Substitutions in a minibinder against a DUF2155 domain-containing protein

The target was a DUF2155 domain-containing protein, with this sequence: MIRKLCLGLALLAAPLQAQEATNTGTGAVLRGLDKLTGRAYDIEMRAGETAQFARTEISLQECRYPEGDPAGDAFAFLTVREAGNAEPVFRGWMIASSPALNAMDHQRYDVWVLRCTTS

The starting minibinder had this sequence: QKIKEVSPEEALKEVAKRYKARLSKDPFGKKVYKKLQKAFGGDSRKIILLYEFLKNNPSILKNPKKVDKLIKYAKEHPDEFFKPLEEALKKQ

Predicted complex (target, then binder):
Amino acid sequence: MIRKLCLGLALLAAPLQAQEATNTGTGAVLRGLDKLTGRAYDIEMRAGETAQFARTEISLQECRYPEGDPAGDAFAFLTVREAGNAEPVFRGWMIASSPALNAMDHQRYDVWVLRCTTS
Amino acid sequence: QKIKEVSPEEALKEVAKRYKARLSKDPFGKKVYKKLQKAFGGDSRKIILLYEFLKNNPSILKNPKKVDKLIKYAKEHPDEFFKPLEEALKKQ
Repeated sequence: MIRKLCLGLALLAAPLQAQEATNTGTGAVLRGLDKLTGRAYDIEMRAGETAQFARTEISLQECRYPEGDPAGDAFAFLTVREAGNAEPVFRGWMIASSPALNAMDHQRYDVWVLRCTTS
Repeated sequence: QKIKEVSPEEALKEVAKRYKARLSKDPFGKKVYKKLQKAFGGDSRKIILLYEFLKNNPSILKNPKKVDKLIKYAKEHPDEFFKPLEEALKKQ
């Protein structure tokens, strides 16, 4: 009896901590940087596409954004490979609002997410 | 996909924002970023190269006196400091 009431309260707390309501975008706008030249680029691509940026290949699996605020943040799952190398230099989630979290570690190039697209 | 170069002005702003955030991840990095911005704020390439150097040399990053010496050296001898870093990047 009392144990079931405590479990109900614990379940309410857990969703508030673990959950942010998000929707799936149709793609993303990424930013690429060539560290040698200091030149930056916008890279617009659809989910499921692979784009070429210099000697890297960028695969966008998914871009998620906060429900009701598509410009508020972006969560993109990216895989980045160098040309001719099967092992990725980056694979994981990037967060537009947290540019230092899960940053790509590459000596010459940098890539990050700016926003999801929705159309 | 579409790829479009952003203006140099926008690139400078974005590099400043991104590398400030990345340096601030380290407890000493916020003060170091301010020093880099003061010394090289109009030159995104130099800020990028110094960030990558400091990332690979954490004993310097964590020592304010060594950071000051590094920045002074890079300002006074830019070719000696930056050209080897640029040459290494050209091989990537």

All structures and outcomes here were computed rather than measured, with a model's prediction deciding how each mutant fared.

The first mutant changed Val15 to Tyr in helix 1 of the binder, and the modelled interaction got weaker. Both side chains lay against the target's Leu33, so the large ring found no new partner, while the binder's Glu14 lost its hydrogen bond to target Trp112. The extra bulk may have disturbed its neighbours. The starting design remained the parent sequence, the best design so far and the basis for the next mutant.

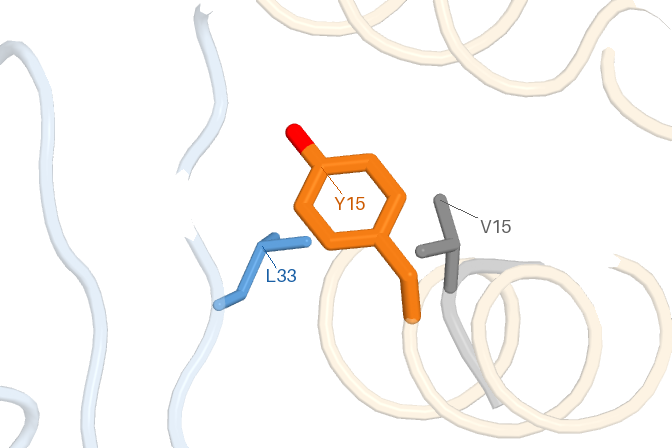
Val15 to Tyr beside target Leu33, with the old side chain in gray, the new one in orange and the target in blue. Each close-up shows one of several predicted models, with close polar atoms joined by dashes; the text goes by what most predictions agree on, which may be fewer bonds.

Changing Arg45 to Tyr, in helix 3, made the design less likely to bind, by the model. Arginine had donated a hydrogen bond to the backbone of target Leu36 and rested against target Thr37. Tyrosine kept both interactions and added packing with Leu36, so the contacts did not explain the decline. Arg45 stayed.

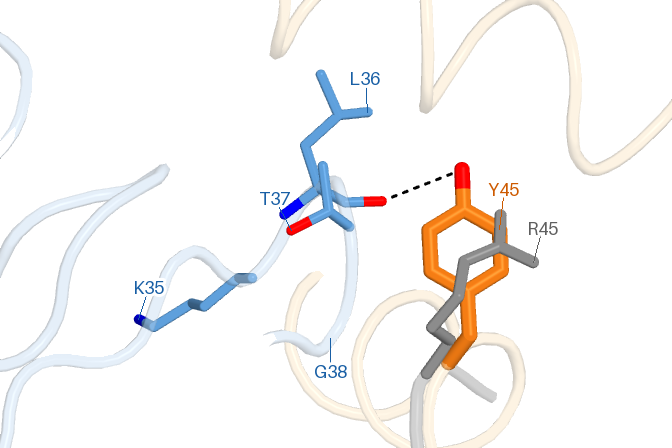
Arg45 to Tyr, with target Lys35, Leu36, Thr37 and Gly38.

With Leu12 to Tyr in helix 1, the modelled interaction grew stronger. Leucine had made no lasting contact with the target, whereas tyrosine reached target Leu33 and Gly38. Nearby, the binder's Ala11 and Val15 settled against target Trp112. Glycine has no side chain and leaves its backbone exposed, so a long, flat ring probably covered a surface that leucine could not reach. This mutant became the parent sequence.

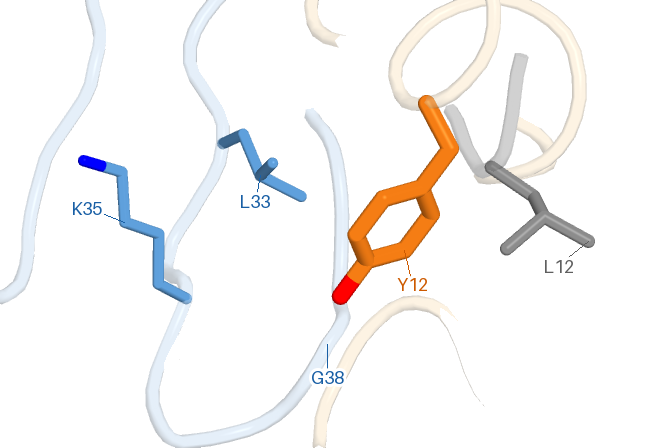
Leu12 to Tyr, with the old binder overlaid on the new pose and target Leu33, Lys35 and Gly38 drawn.

Pro8 to Lys, also in helix 1, left the design far less likely to bind in the prediction. Proline had only grazed target Gly38 and Ala40, and lysine made no stable contact. Beyond that, the binder's Tyr12 came away from target Leu33 and Gly38. Proline restricts the backbone and often suits the beginning of a helix, so it may have helped to position Tyr12. The substitution was dropped.

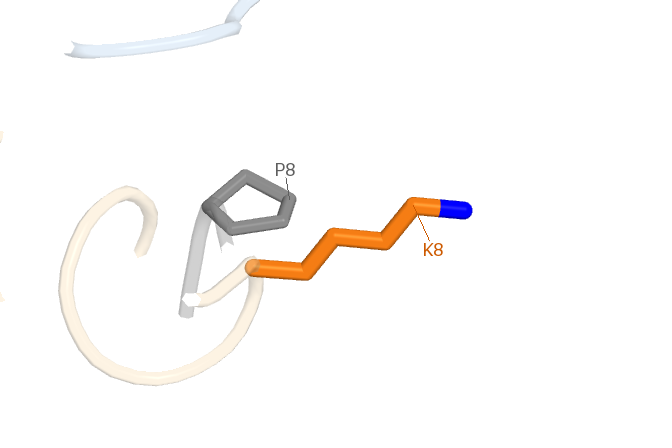
Pro8 to Lys, with the old binder overlaid on the new pose and no target residue near enough to draw.

The substitution Glu10 to Ser in helix 1 left the modelled interaction about the same. In the parent sequence, glutamate was only marginally in contact with target Arg31, and serine formed a hydrogen bond to that residue. Exchanging a loose charge attraction for a small polar contact may have been an even trade. Glu10 was retained.

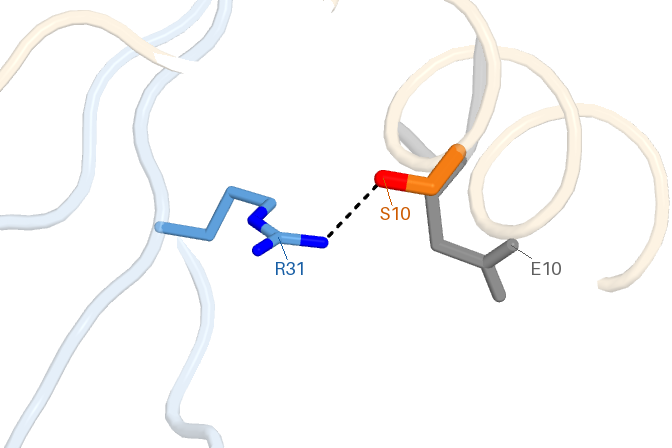
Glu10 to Ser, beside target Arg31.

The next mutant combined Lys2 to Asn in the N-terminal loop with Leu49 to Trp in helix 3, and the modelled interaction became much weaker. Position 2 kept its main-chain hydrogen bond with target Glu44. Leucine at 49 had lain against target Lys35, but tryptophan met target Leu36 instead. The binder's Glu14 also lost its salt bridge to target Arg31 and its hydrogen bond to target Trp112. The bulky indole may have shifted the binder, although neither substitution was tested alone. Both were discarded.

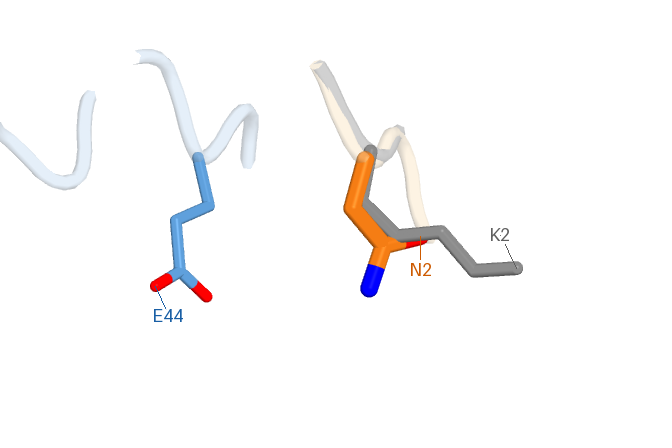
Lys2 to Asn, beside target Glu44.

Lys4 to Arg in the N-terminal loop, together with Asn56 to His in helix 3, made the design more likely to bind, by the model. Arginine preserved the main-chain hydrogen bond with target Asp42 and added a salt bridge to it, a pairing well suited to its flat, charged guanidinium group. Histidine sat against target Gln107, as asparagine had. At the binder's other end, Leu89 and Lys90 gained contacts with target Arg108. The gain could not be assigned to either substitution, and both entered the parent sequence.

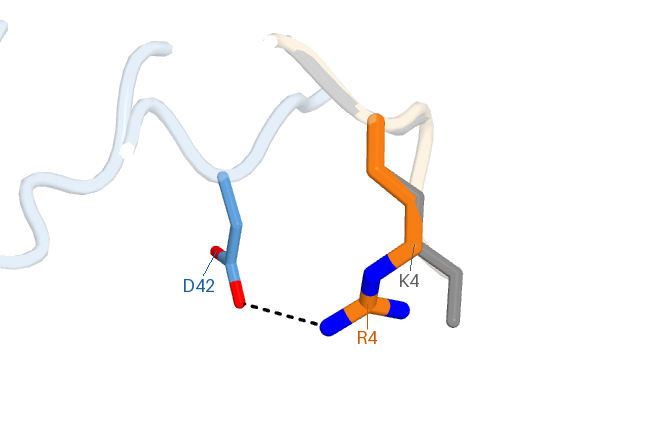
Lys4 to Arg, beside target Asp42.

The modelled interaction weakened with Val15 to Leu. In this parent sequence valine touched target Trp112, whereas leucine lay against target Leu33, and the binder's Tyr12 lost its own contact with Leu33. Since tyrosine at 15 had also fared worse than valine, the likely lesson was that larger side chains here disturbed the seating of helix 1. Valine was kept.

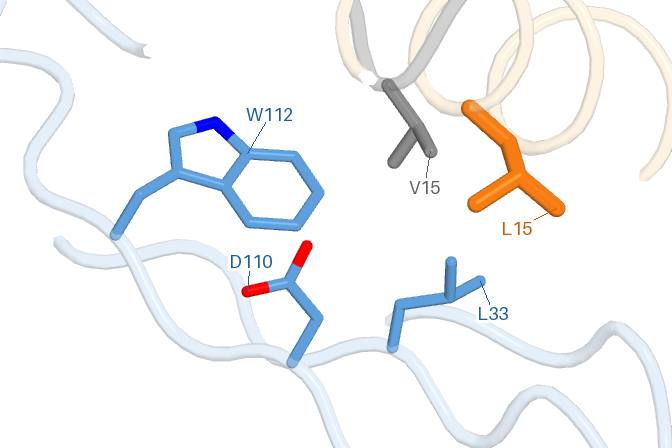
Val15 to Leu, with target Leu33, Asp110 and Trp112.

Leu49 to Phe, in helix 3, gave a mutant predicted to be less likely to bind. The ring kept leucine's contact with target Lys35 and extended to target Leu36. However, the binder's Leu89 lost its packing with Leu36 and its backbone hydrogen bond to target Arg108, and the salt bridge from binder Arg4 to target Asp42 disappeared. The mutant carrying Trp49 had lost the same Leu89 hydrogen bond, suggesting that an aromatic ring here displaced helix 6. Leu49 stayed.

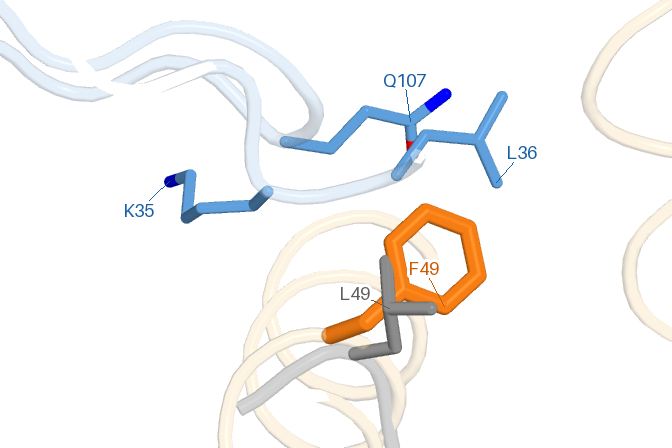
Leu49 to Phe, with target Lys35, Leu36 and Gln107.

Arg45 to Tyr was then tried on the updated parent sequence, and the modelled interaction got far weaker. Tyrosine again kept the hydrogen bond to the backbone of target Leu36 and lay against target Leu36 and Thr37. Farther away, binder Val6 separated from target Tyr41 and Asp42, and binder Ala11 from target Trp112. Arginine's charge or flexibility may have mattered in both backgrounds, though the local contacts did not show how. The substitution was rejected.

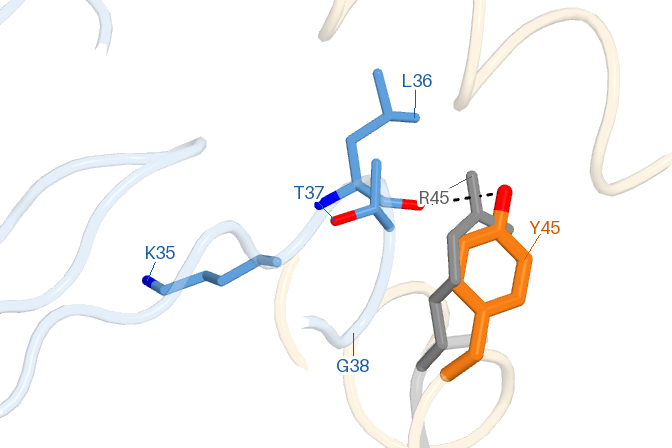
Arg45 to Tyr, shown with target Lys35, Leu36, Thr37 and Gly38.

After Ile48 to Val in helix 3, the design was more likely to bind, according to the model. Valine, smaller by a methyl group, still touched target Lys35. The new contacts arose elsewhere, including binder Val6 with target Arg31 and binder Pro8 with target Gly38. Trimming the side chain may have let the binder settle more closely while keeping a nonpolar surface beside the lysine's hydrocarbon stem. Val48 was carried forward.

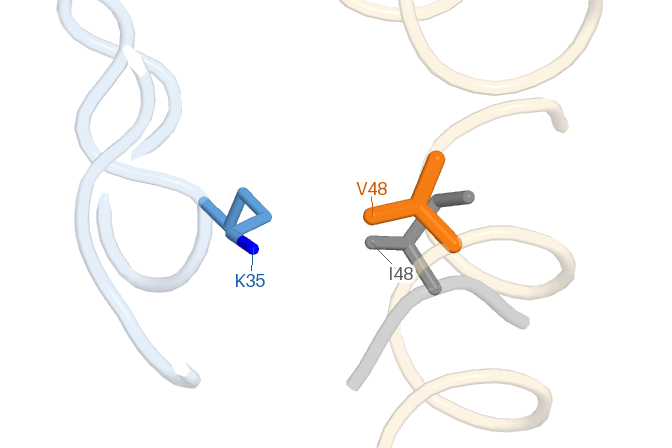
Ile48 to Val, beside target Lys35.

Pairing Arg4 to Lys with Tyr12 to Arg greatly weakened the modelled interaction. Lysine at 4 kept the main-chain hydrogen bond with target Asp42 but lost the salt bridge. Tyr12 had by now been lying across target Leu33, Lys35 and Gly38 and hydrogen bonding to the backbones of the latter two, and arginine held none of these contacts. Losing the ring and its hydroxyl probably contributed, given the earlier gain from Tyr12 alone, but this mutant could not separate the two effects. The parent sequence was unchanged.

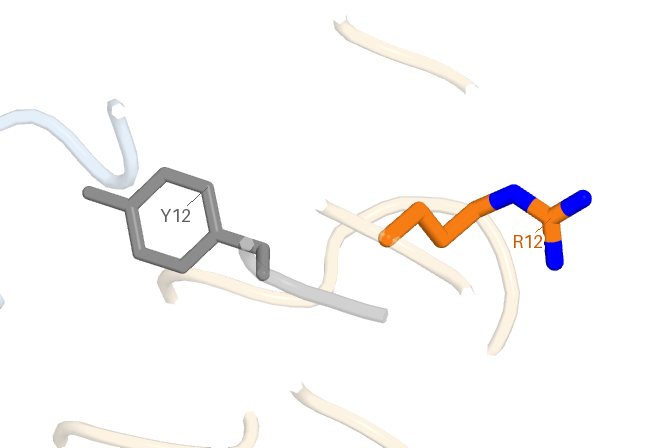
Tyr12 to Arg, with the old binder overlaid on the new pose and no target residue within drawing distance.

By the model, Lys90 to Met in helix 6 made binding far less likely. Methionine rested against target Leu36 just as lysine had, but the binder's Leu89 and Gln92 each lost an interaction with target Arg108. Lysine's charge may have helped to arrange the binder's C-terminal end, although these modest changes did not fully account for so large a drop. Lys90 remained.

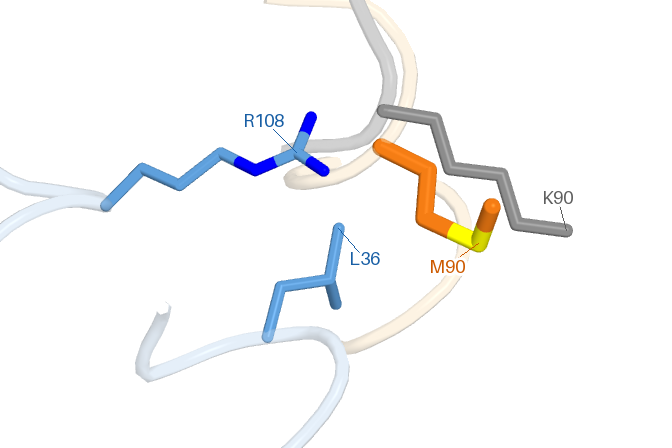
Lys90 to Met, with target Leu36 and Arg108.

Ile3 to Gly in the N-terminal loop came with Glu52 to Ala in helix 3, and the modelled interaction got stronger. Both substitutions removed contacts: isoleucine had lain against target Tyr41 and Ile43, and glutamate had formed a salt bridge with target Lys35. Their small replacements only skimmed the surface. The N-terminus rearranged, however, with binder Gln1 leaving target Thr50 and Ala51 to meet target Tyr41, Phe53 and the backbone of Gln52. Glycine's flexibility may have allowed this move, but Ala52 could also have contributed to the gain. Both joined the parent sequence.

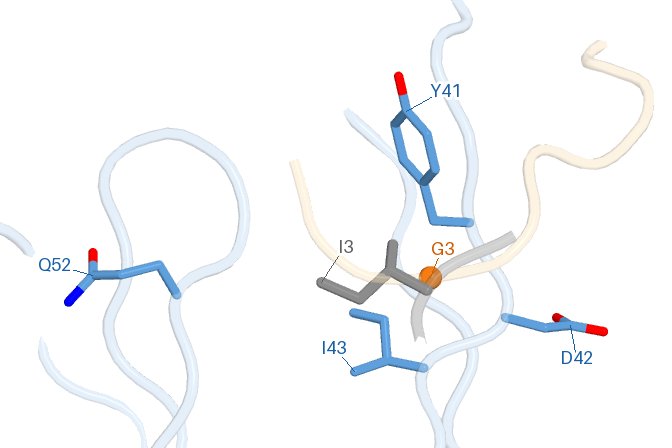
Ile3 to Gly, with target Tyr41, Asp42, Ile43 and Gln52.

A mutant with Lys2 to His and Val48 to Ala was less likely to bind, by the model. In the rearranged loop, Lys2 had lain along target Ile43, hydrogen bonded to the backbone of target Glu44 and formed a salt bridge with target Glu49. Histidine, shorter and mostly uncharged, moved to target Gln52 instead. Alanine at 48 still touched target Lys35, but binder Pro8 and Tyr12 each lost an interaction with target Gly38. Either the missing charge or too small a side chain at 48 could have been responsible. Neither was kept.

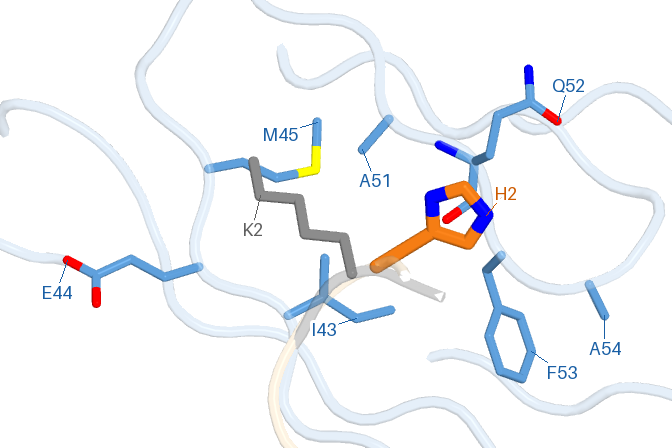
Lys2 to His, with target residues including Ile43, Glu44 and Gln52.

Glu10 to Val in helix 1, combined with Lys55 to Tyr in helix 3, made little difference to the modelled interaction. Glu10 had now been forming a salt bridge with target Arg31, and Lys55 with target Asp105, and their replacements scarcely reached those partners. Meanwhile, binder Val15 gained contacts with target Leu33 and Asp110. The salt bridges may have been worth little, as is common at exposed sites, or the new packing may have offset their loss. The parent sequence stood.

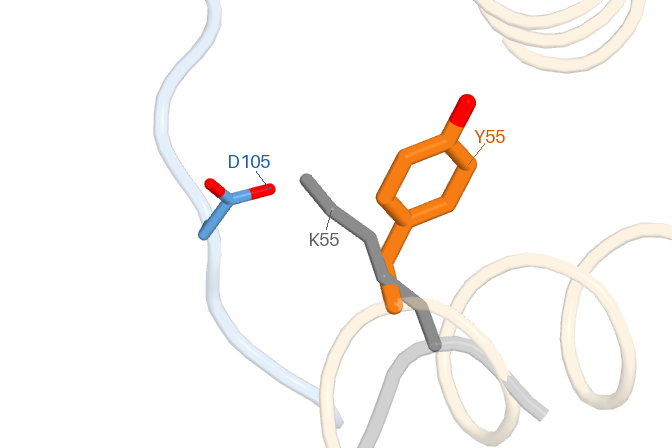
Lys55 to Tyr, beside target Asp105.

Glu86 to Asn, in helix 6, weakened the modelled interaction. Glutamate had leaned against target Leu36, and the shorter asparagine found no consistent partner. The binder's Glu14 also lost its salt bridge with target Arg31. A charged residue can pack through its methylene groups, so glutamate's length may have been what suited this spot. Glu86 was retained.

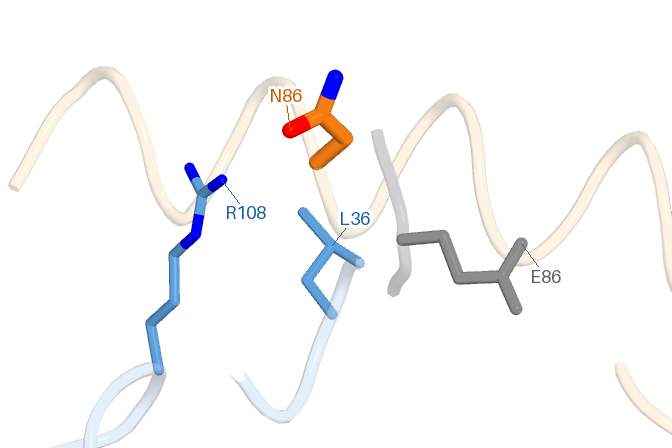
Glu86 to Asn, with target Leu36 and Arg108.

With Leu89 to Met in helix 6, the design was about as likely to bind as before in the prediction. Methionine preserved the packing with target Leu36 and Arg108 and the backbone hydrogen bond to Arg108, while trading target Gln107 for Lys35. A flexible nonpolar side chain of similar size apparently did the same job. Leucine stayed in the parent sequence.

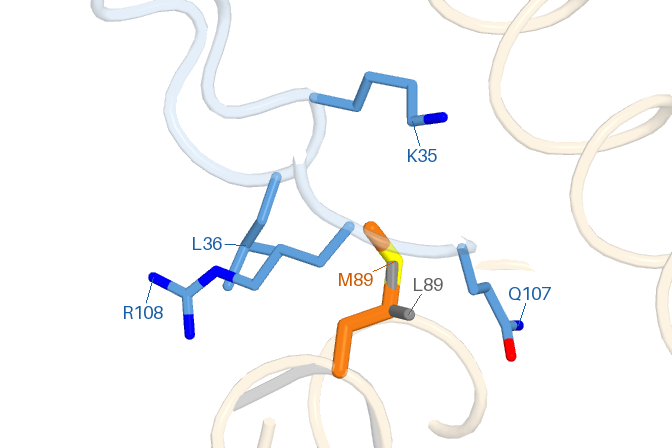
Leu89 to Met, with target Lys35, Leu36, Gln107 and Arg108.

Changing Glu5 to Asn in the N-terminal loop made the design less likely to bind, by the model. Glutamate had formed a salt bridge with target Arg39 and lain against target Tyr41, whereas neutral asparagine only brushed target Ala40 and Tyr41. Binder Gln1 also let go of target Phe53 and Ala54, suggesting that the charge pair had helped to hold the loop in place. The substitution was dropped.

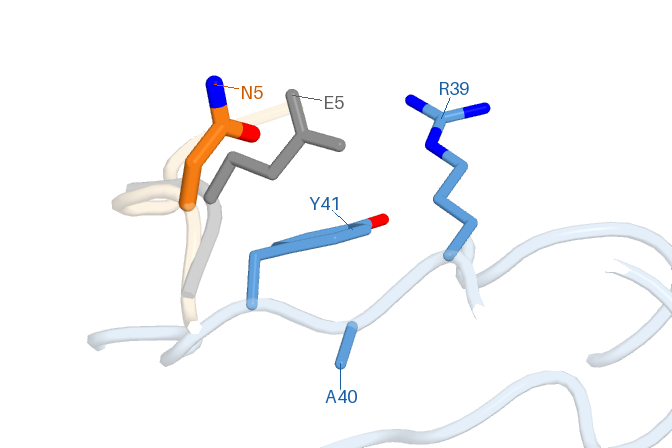
Glu5 to Asn, with target Arg39, Ala40 and Tyr41.

The best design overall carried Ile3 to Gly, Lys4 to Arg, Leu12 to Tyr, Ile48 to Val, Glu52 to Ala and Asn56 to His. By the model, it was far more likely to bind than the starting design, and its interface was predicted with confidence. Its sequence was: QKGREVSPEEAYKEVAKRYKARLSKDPFGKKVYKKLQKAFGGDSRKIVLLYAFLKHNPSILKNPKKVDKLIKYAKEHPDEFFKPLEEALKKQ

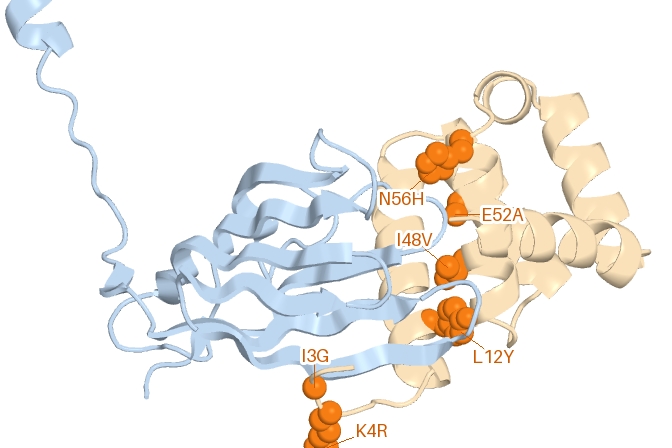
The whole final complex, with the target in pale blue, the binder in pale orange and the side chains that differ from the start as orange spheres.

Against this target, the predictions favored a binder whose N-terminal loop ran along a target strand, with main-chain hydrogen bonds from binder positions 4 and 6 to target Asp42 and Ala40. They favored glutamate at binder position 5, facing target Arg39. Lys2, Gly3 and Arg4 belonged to the preferred loop, but like Ala52 and His56 in helix 3, they were only ever tested in pairs of substitutions. In helix 1, the clearest preferences were proline at 8, a compact valine at 15, and tyrosine at 12 to cover target Leu33 and hydrogen bond to the backbone of target Lys35 and Gly38. Binder Glu14 and Arg18 paired with target Arg31 and Asp110, though they were never varied.

Around the target's Lys35 and Leu36 loop, the predictions favored moderate aliphatic side chains on the binder: valine at 48, leucine at 49, and leucine or methionine at 89. Beside them, they favored the long, charged Arg45, Glu86 and Lys90. Binder position 10 tolerated change, as did 55 in the one pair tested. The substitutions to avoid, by the model, were larger side chains at 15, aromatic rings at 45 or 49, lysine at 8, asparagine at 5 or 86, and methionine at 90. Several of these kept or even added local contacts while contacts elsewhere in the interface were lost.